Interviewer: The target is tRNA adenosine deaminase from Lawsonella: MAKNYPQNNRLQNDYEDLRNVRPTGANPPENTTAAPSYGLAVARPDNIWRVTRLSADAFDNYRLFEDAVRSIRAEGVNFGILNRACEYFIIVRPGPNGTKLFVSDLDAALDDDFVIDALEDRGYETEIDEDWEGSWGIGDFNILEDLGLVESVLSVIVDDDESWADDQIMEIAETLGFDEELEQAVEI

The starting minibinder is: SVEDLSEEEREALLEEMRETMEEMREMFAEFFKNLANATAEEMEEMREAFYRFKQIRKLYYRIKRSR

Predicted structure:
Amino acid sequence: MAKNYPQNNRLQNDYEDLRNVRPTGANPPENTTAAPSYGLAVARPDNIWRVTRLSADAFDNYRLFEDAVRSIRAEGVNFGILNRACEYFIIVRPGPNGTKLFVSDLDAALDDDFVIDALEDRGYETEIDEDWEGSWGIGDFNILEDLGLVESVLSVIVDDDESWADDQIMEIAETLGFDEELEQAVEI
Amino acid sequence: SVEDLSEEEREALLEEMRETMEEMREMFAEFFKNLANATAEEMEEMREAFYRFKQIRKLYYRIKRSR
Repeated sequence: MAKNYPQNNRLQNDYEDLRNVRPTGANPPENTTAAPSYGLAVARPDNIWRVTRLSADAFDNYRLFEDAVRSIRAEGVNFGILNRACEYFIIVRPGPNGTKLFVSDLDAALDDDFVIDALEDRGYETEIDEDWEGSWGIGDFNILEDLGLVESVLSVIVDDDESWADDQIMEIAETLGFDEELEQAVEI
Repeated sequence: SVEDLSEEEREALLEEMRETMEEMREMFAEFFKNLANATAEEMEEMREAFYRFKQIRKLYYRIKRSR
């Protein structure tokens, strides 16, 4: 029994459907508040969460972001979250034994210089086989485990193909208890 | 299949996909500027478009890695 296997045809059809989607070319409405990229410093001084939105200059590159997060000298918990245009996120956590790093989308390692520099600094392999079947995240999956974010939970959050990076960051915040602080920090 | 493409066909497809992804990024950026005014139907359409964007992005990098 010979069958056409439509795997490539389905992907090509999906691609063709998306080629018919046109960007809105008209002037944007003046009442928009969307902020698709943002960098955050997250700390928990005295067991009270604090989320601070960083200026765009603080995440021009990995070294600047790592330095900005490190310079926020809160005792205990201190890490940064970078949201890249709602497509993926990066967590950077400086510490006494080096900086832990998590990137929610390993494909960013092919084109995003911030991610490339971060992964190289941490010594992560960025080449994977075309048939890769593991999690789409890369880095230290235990980056926030001591705070209550179990590695398997982080993996499930980032492997959800239907969620924006904003949604994934919020789910992390809800799991750890800083969702209200996050909401206030990303609102303008 | 990806392996059935000539090198020229592969490069042309990757370039076209890159252009499409950039157009979709512009569409998402415009949507986020208008988020407060979005209807429920527009929200569903953008979520479906984002799902398709992620699938195109995965296919793009699968093809790019196959060299």

How does it sit?

Designer: Its first helix runs past the target's Tyr15 and Trp164, and its second faces acidic residues including Glu87, Asp105 and Asp107. The structures and all effects on binding are computed predictions, not measurements.

Interviewer: Take the binder substitutions in turn. One variant has isoleucine in place of both Leu13 and Leu59, and leucine in place of Tyr61. These respectively touch the target's Tyr15, graze Leu11 and hydrogen-bond to Asp111.

Designer: The predicted effect is strongly negative, with no reliable placement. Leucine cannot make tyrosine's hydrogen bond, which may contribute.

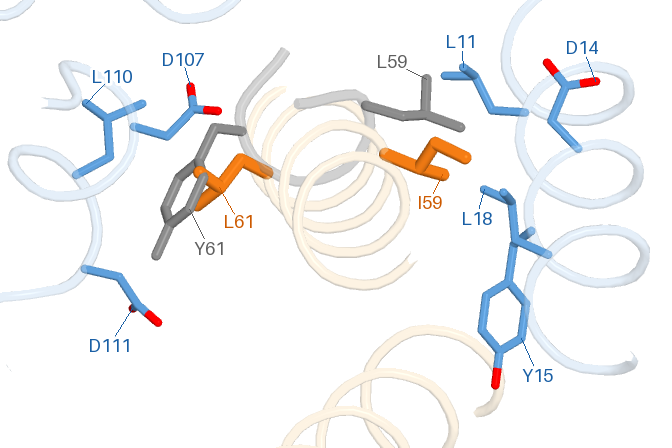
Isoleucine in place of Leu59 and leucine in place of Tyr61 near target Leu11 and Asp111, with old side chains gray, new ones orange and target residues blue. Each close-up shows one of several predicted models, with close polar atoms joined by dashes; the discussion ignores those that don't recur across predictions.

Interviewer: What about glutamine in place of Glu16, isoleucine in place of Phe53 and lysine in place of Gln55? The originals pair with target Arg19, lie against Glu87 and brush Asp161.

Designer: This is expected to reduce affinity sharply. The pose becomes uncertain, and no single substitution can be blamed.

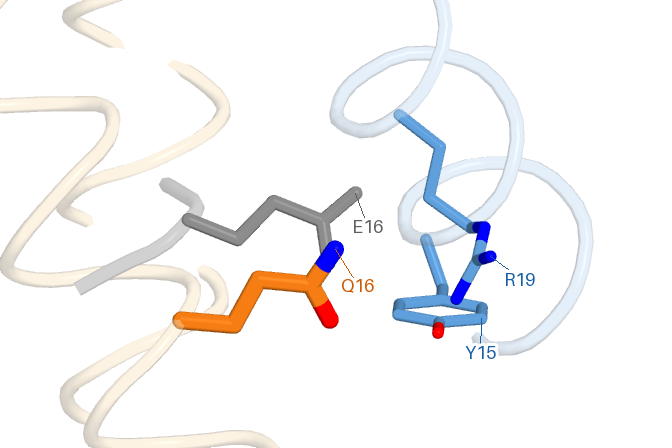
Glutamine in place of Glu16, near target Tyr15 and Arg19.

Interviewer: Valine in place of Glu23, histidine in place of Asn37 and asparagine in place of Phe53? Only Phe53 has a firm partner, target Glu87.

Designer: Binding is predicted to be badly impaired, again without a dependable pose. Losing the Phe53 ring is the shared suspect.

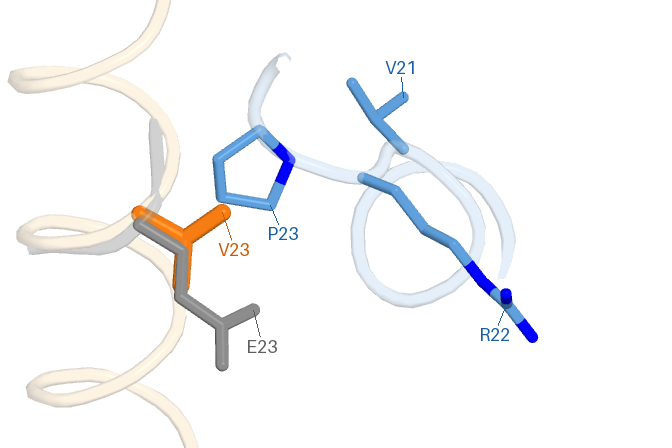
Valine in place of Glu23, overlaid on the earlier pose near target Arg22.

Interviewer: Glutamate in place of both Ser1 and Asn34, with arginine in place of Phe32? Ser1 is free, Asn34 touches target Pro29 and Thr32, and Phe32 meets Cys86 and Trp164.

Designer: The predicted effect is very negative. The binder shifts, Arg32 pairs with target Glu87, and Glu34 has no lasting contact. The surface by Trp164 may prefer a ring.

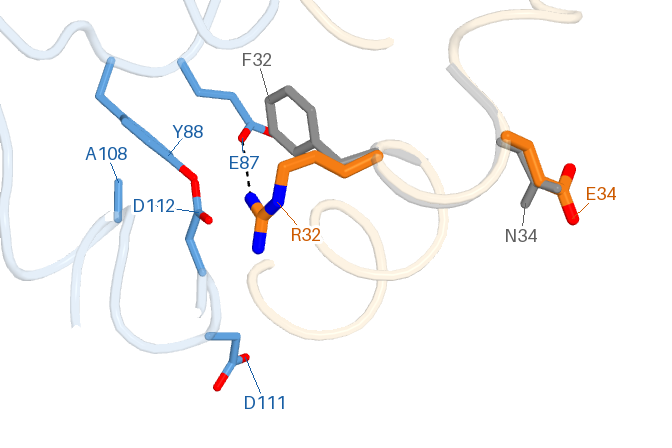
Arginine in place of Phe32 and glutamate in place of Asn34, with the old binder overlaid on the new pose near target Glu87.

Interviewer: Isoleucine in place of Met24, which has no regular target partner?

Designer: That is predicted to improve binding, and becomes the parent sequence. Ile24 has no partner either, so any benefit seems indirect: binder Glu26 and Met27 now reach target Pro29 and Arg22.

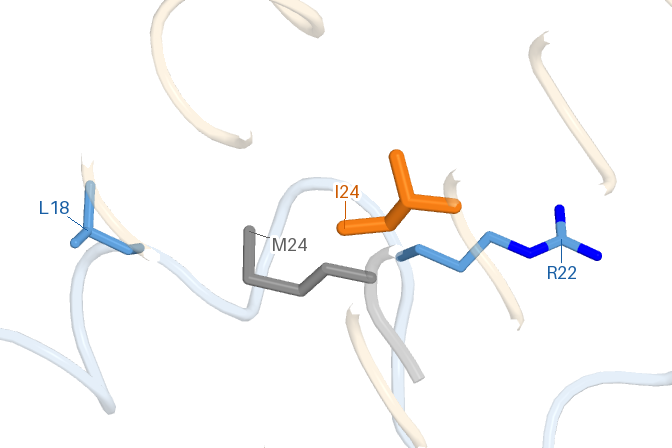
Isoleucine in place of Met24, near target Leu18 and Arg22.

Interviewer: Leucine in place of Glu30, which rests on target Pro29, and glutamate in place of Met46, which skims Trp164?

Designer: Expect much reduced affinity. The pose moves, with Leu30 on target Asn27 and Glu46 bonding to Thr24's backbone. A charge may be unwelcome so near Trp164.

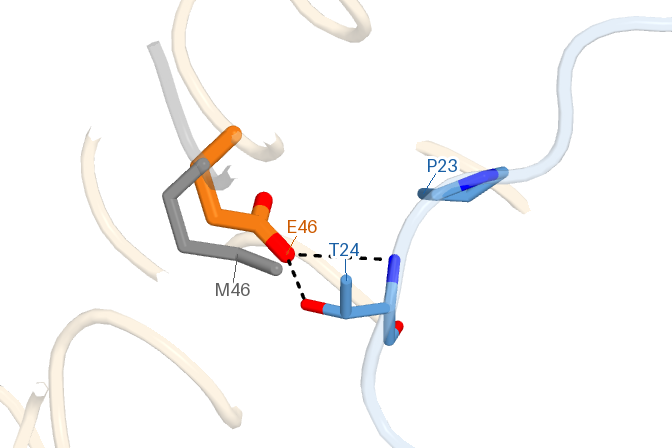
Glutamate in place of Met46, near target Pro23 and Thr24.

Interviewer: Asparagine in place of Asp4, lysine in place of Glu23 and alanine in place of Arg57? Asp4 is free, Glu23 grazes target Arg22, and Arg57 bridges Glu87 and Asp105.

Designer: The predicted effect is heavily negative, leaving no trustworthy pose. Alanine cannot form those salt bridges, a plausible cause.

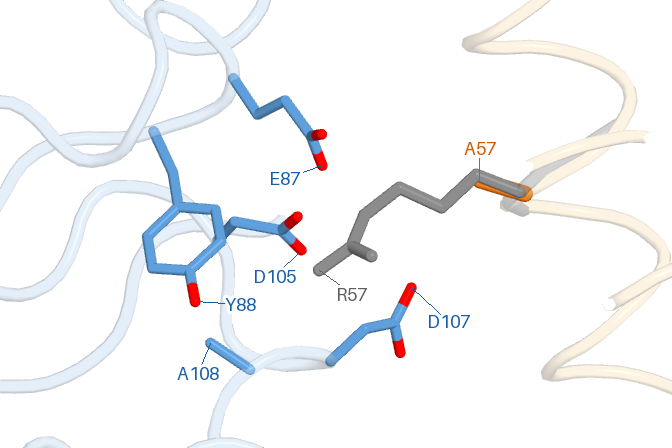
Alanine in place of Arg57, overlaid on the earlier pose near target Glu87 and Asp105.

Interviewer: Tyrosine in place of Phe31, which makes no consistent contact?

Designer: It is predicted to impair binding. Tyr31 reaches target Trp164, but binder Glu26 leaves target Pro29 and Thr32. Why the added hydroxyl hurts is unclear.

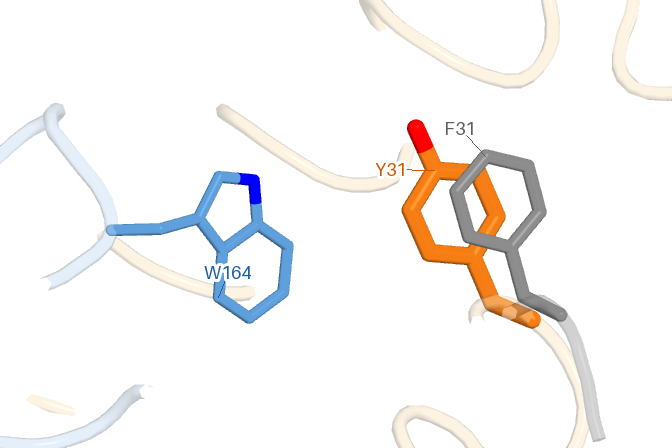
Tyrosine in place of Phe31, beside target Trp164.

Interviewer: Glutamate in place of Met27, which leans on target Arg22?

Designer: The predicted effect is negative. Glu27 forms a salt bridge with Arg22, but the binder shifts and its Phe32 leaves target Pro36. The charge pair apparently cannot repay the disturbed packing.

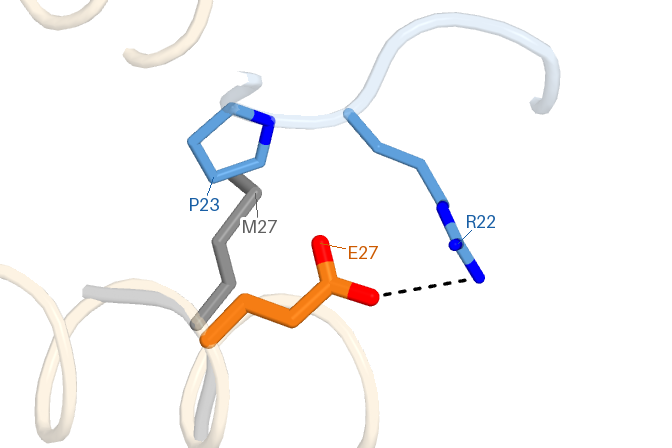
Glutamate in place of Met27, with the old binder overlaid on the new pose near target Arg22 and Pro23.

Interviewer: Aspartate in place of Glu23, at the edge of target Arg22, and glutamine in place of Lys64, which pairs with Asp111?

Designer: Affinity is expected to fall steeply. Asp23 pairs with Arg22, but Gln64 only brushes target Leu110, and binder Arg57 loses target Glu87. Weaker pairing with the acidic face may be responsible.

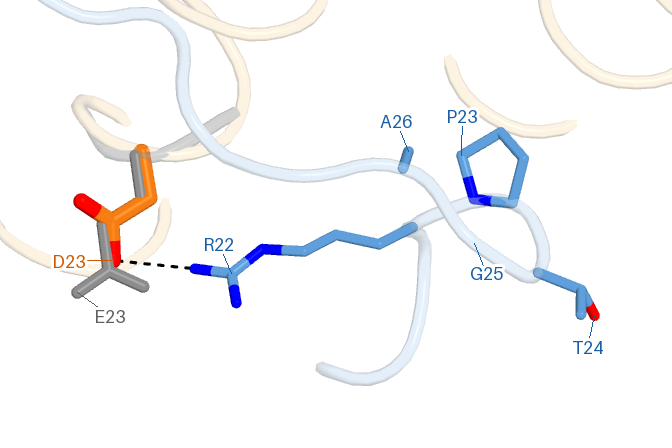
Aspartate in place of Glu23, near target Arg22.

Interviewer: Asparagine in place of Lys58, which lies against target Trp136?

Designer: This is predicted to impair binding severely. Asn58 keeps that contact and hydrogen-bonds to target Asp107, but binder Gln55 loses its bond to target Asp161. A long, positive side chain probably suits these acidic surroundings better.

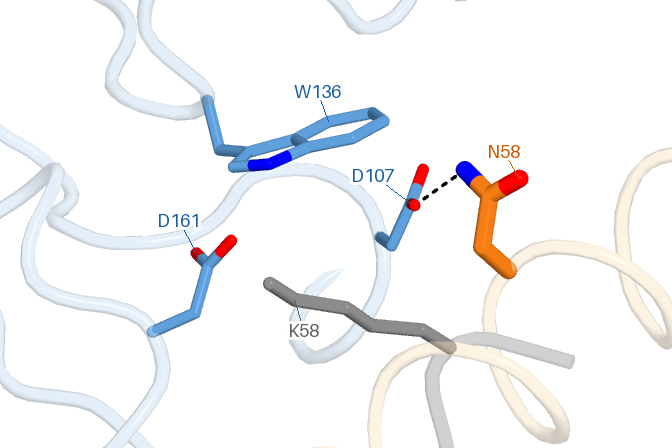
Asparagine in place of Lys58, among target Asp107, Trp136 and Asp161.

Interviewer: Tyrosine in place of both Glu23 and Arg57, with alanine in place of Phe28? Glu23 skims target Arg22, Arg57 bridges Glu87 and Asp105, and Phe28 sits on Trp164.

Designer: The predicted effect is strongly negative, and no convincing pose emerges. Losing either the ring or the salt bridges could explain it.

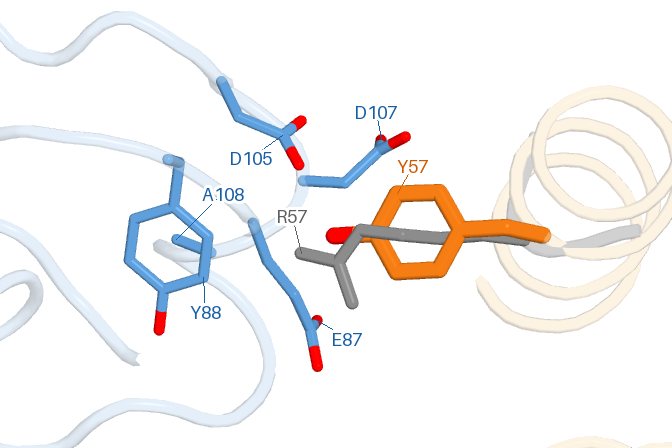
Tyrosine in place of Arg57, overlaid on the earlier pose near target Glu87 and Asp105.

Interviewer: Tryptophan in place of Glu23, glutamine in place of Met27 and tyrosine in place of Arg62? The first two lie by target Arg22, and the third grazes Glu130.

Designer: Together they are expected to reduce affinity. Trp23 spreads over target Val21 through Pro23, and Tyr62 meets Leu11 and Glu130. However, Gln27 disengages and binder Arg57 loses target Glu87, perhaps outweighing the extra packing.

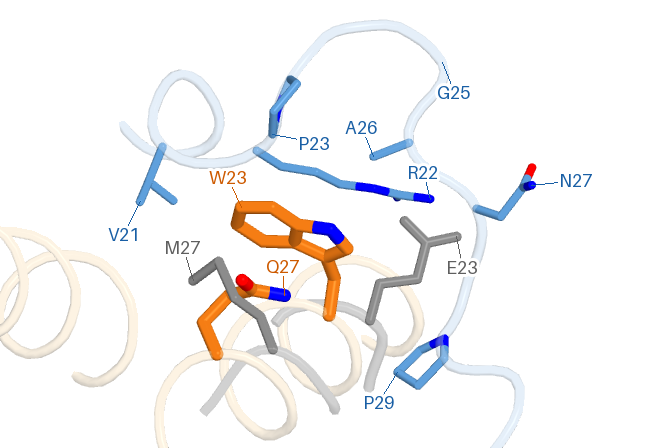
Tryptophan in place of Glu23 and glutamine in place of Met27, near target Val21, Arg22 and Pro23.

Interviewer: Methionine in place of the partnerless Ile24, and alanine in place of Lys33, which now just brushes target Asn31?

Designer: The predicted effect is positive, giving a new parent sequence. Neither holds the target, though binder Glu23 gains a salt bridge with target Arg22. With Met24 restored, Ala33 is the only difference from the start, so it earns the credit, possibly by favoring the helix.

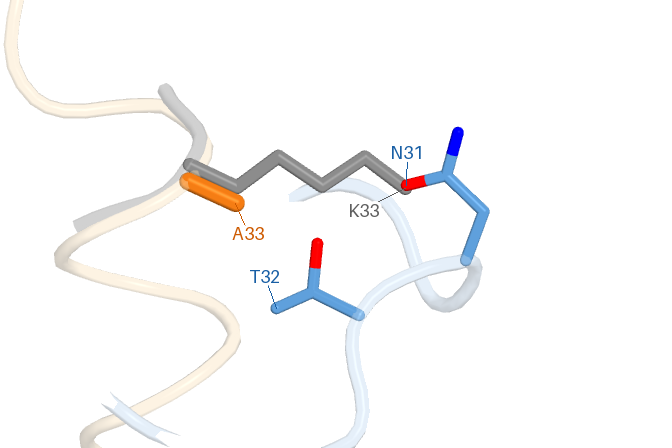
Alanine in place of Lys33, near target Asn31 and Thr32.

Interviewer: Histidine in place of both Phe32 and Tyr61, and lysine in place of Leu35? Phe32 contacts target Ala35, Pro36, Cys86 and Trp164, Tyr61 bonds to Asp111, and Leu35 is unengaged.

Designer: These are expected to enhance affinity, and all enter the parent sequence. His32 keeps the ring's contacts, Lys35 bridges target Asp166 and Asp167, and His61 hydrogen-bonds to Asp107. Better matching of the acidic surface is a likely reason, though their shares cannot be separated.

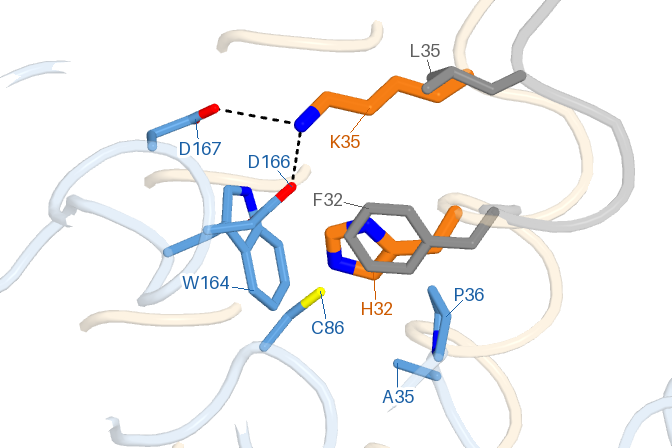
Histidine in place of Phe32 and lysine in place of Leu35, near target Trp164, Asp166 and Asp167.

Interviewer: Glutamine in place of Glu16, alone? The glutamate touches target Tyr15 and pairs with Arg19, but sits near the target's own Glu16.

Designer: The predicted effect is neutral, so the parent sequence stays. Gln16 makes a backbone hydrogen bond with Tyr15. Losing an attraction and a repulsion may cancel out, which also casts suspicion on its earlier companion substitutions.

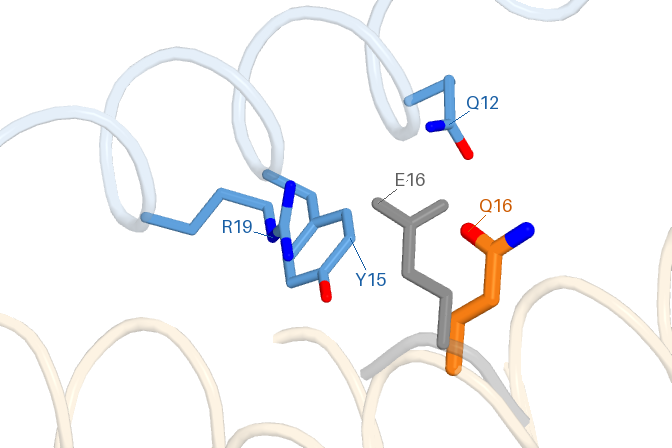
Glutamine in place of Glu16, near target Gln12, Tyr15 and Arg19.

Interviewer: Glutamine in place of Phe50, which nestles against target Glu87, Ser163 and Trp164?

Designer: Binding is predicted to be impaired. Gln50 bonds to Ser163's backbone and still touches Trp164, but probably cannot match the ring's broad packing.

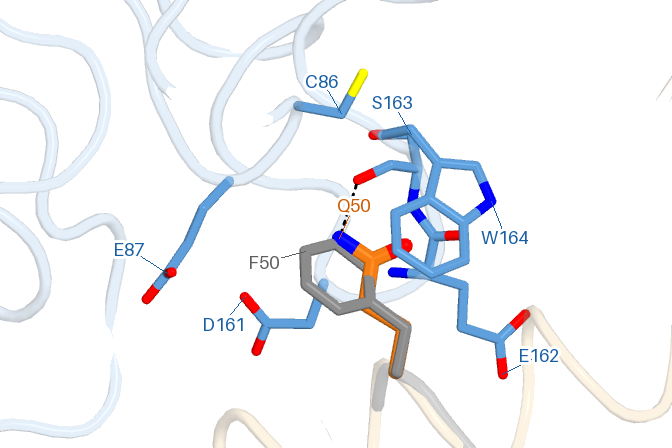
Glutamine in place of Phe50, near target Glu87, Ser163 and Trp164.

Interviewer: Lysine in place of Glu16, valine in place of Ala49 and tyrosine in place of Arg57? The originals pair with target Arg19, graze Val21, and bridge Glu87, Asp105 and Asp107.

Designer: A large reduction in affinity is expected. Lys16 stays on target Tyr15, Val49 meets Val21 and Tyr57 bonds to Asp111, but the salt bridges vanish. Arg57's loss is the likeliest cause, though never isolated.

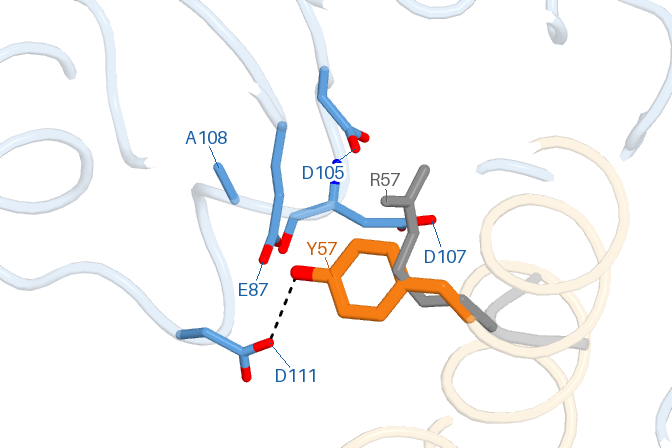
Tyrosine in place of Arg57, near target Glu87, Asp105, Asp107 and Asp111.

Interviewer: Which design is best overall?

Designer: The one carrying His32, Ala33, Lys35 and His61, with a confidently modelled interface and far better predicted binding than the start: SVEDLSEEEREALLEEMRETMEEMREMFAEFHANKANATAEEMEEMREAFYRFKQIRKLYHRIKRSR

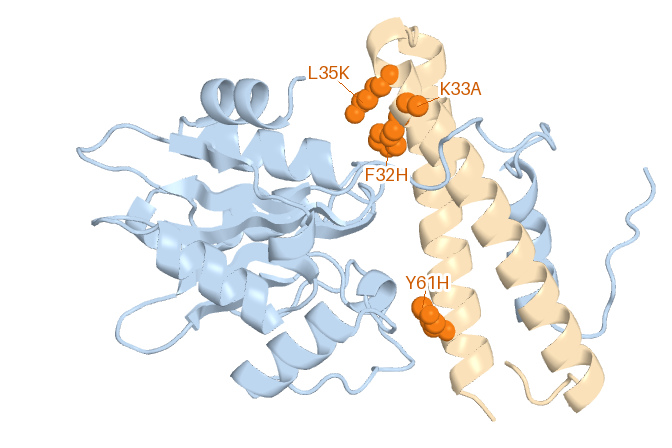
The final complex, with target pale blue, binder pale orange and side chains differing from the start as orange spheres.

Interviewer: What does this target want?

Designer: The predictions favor rings at binder positions 28, 32 and 50 around target Trp164, and nonpolar side chains at 13, 17, 56 and 59 around Tyr15. They favor positive residues along the acidic face, notably Arg57, Lys58 and Lys35, with a hydrogen-bonding ring at 61 and alanine at 33. The support is most direct for Ala33, Phe50 and Lys58, since many other positions change only in groups or not at all. They disfavor removing those charges, replacing Phe53, putting tyrosine at 31, or trading the packing of Met27 or Phe50 for a new polar bond.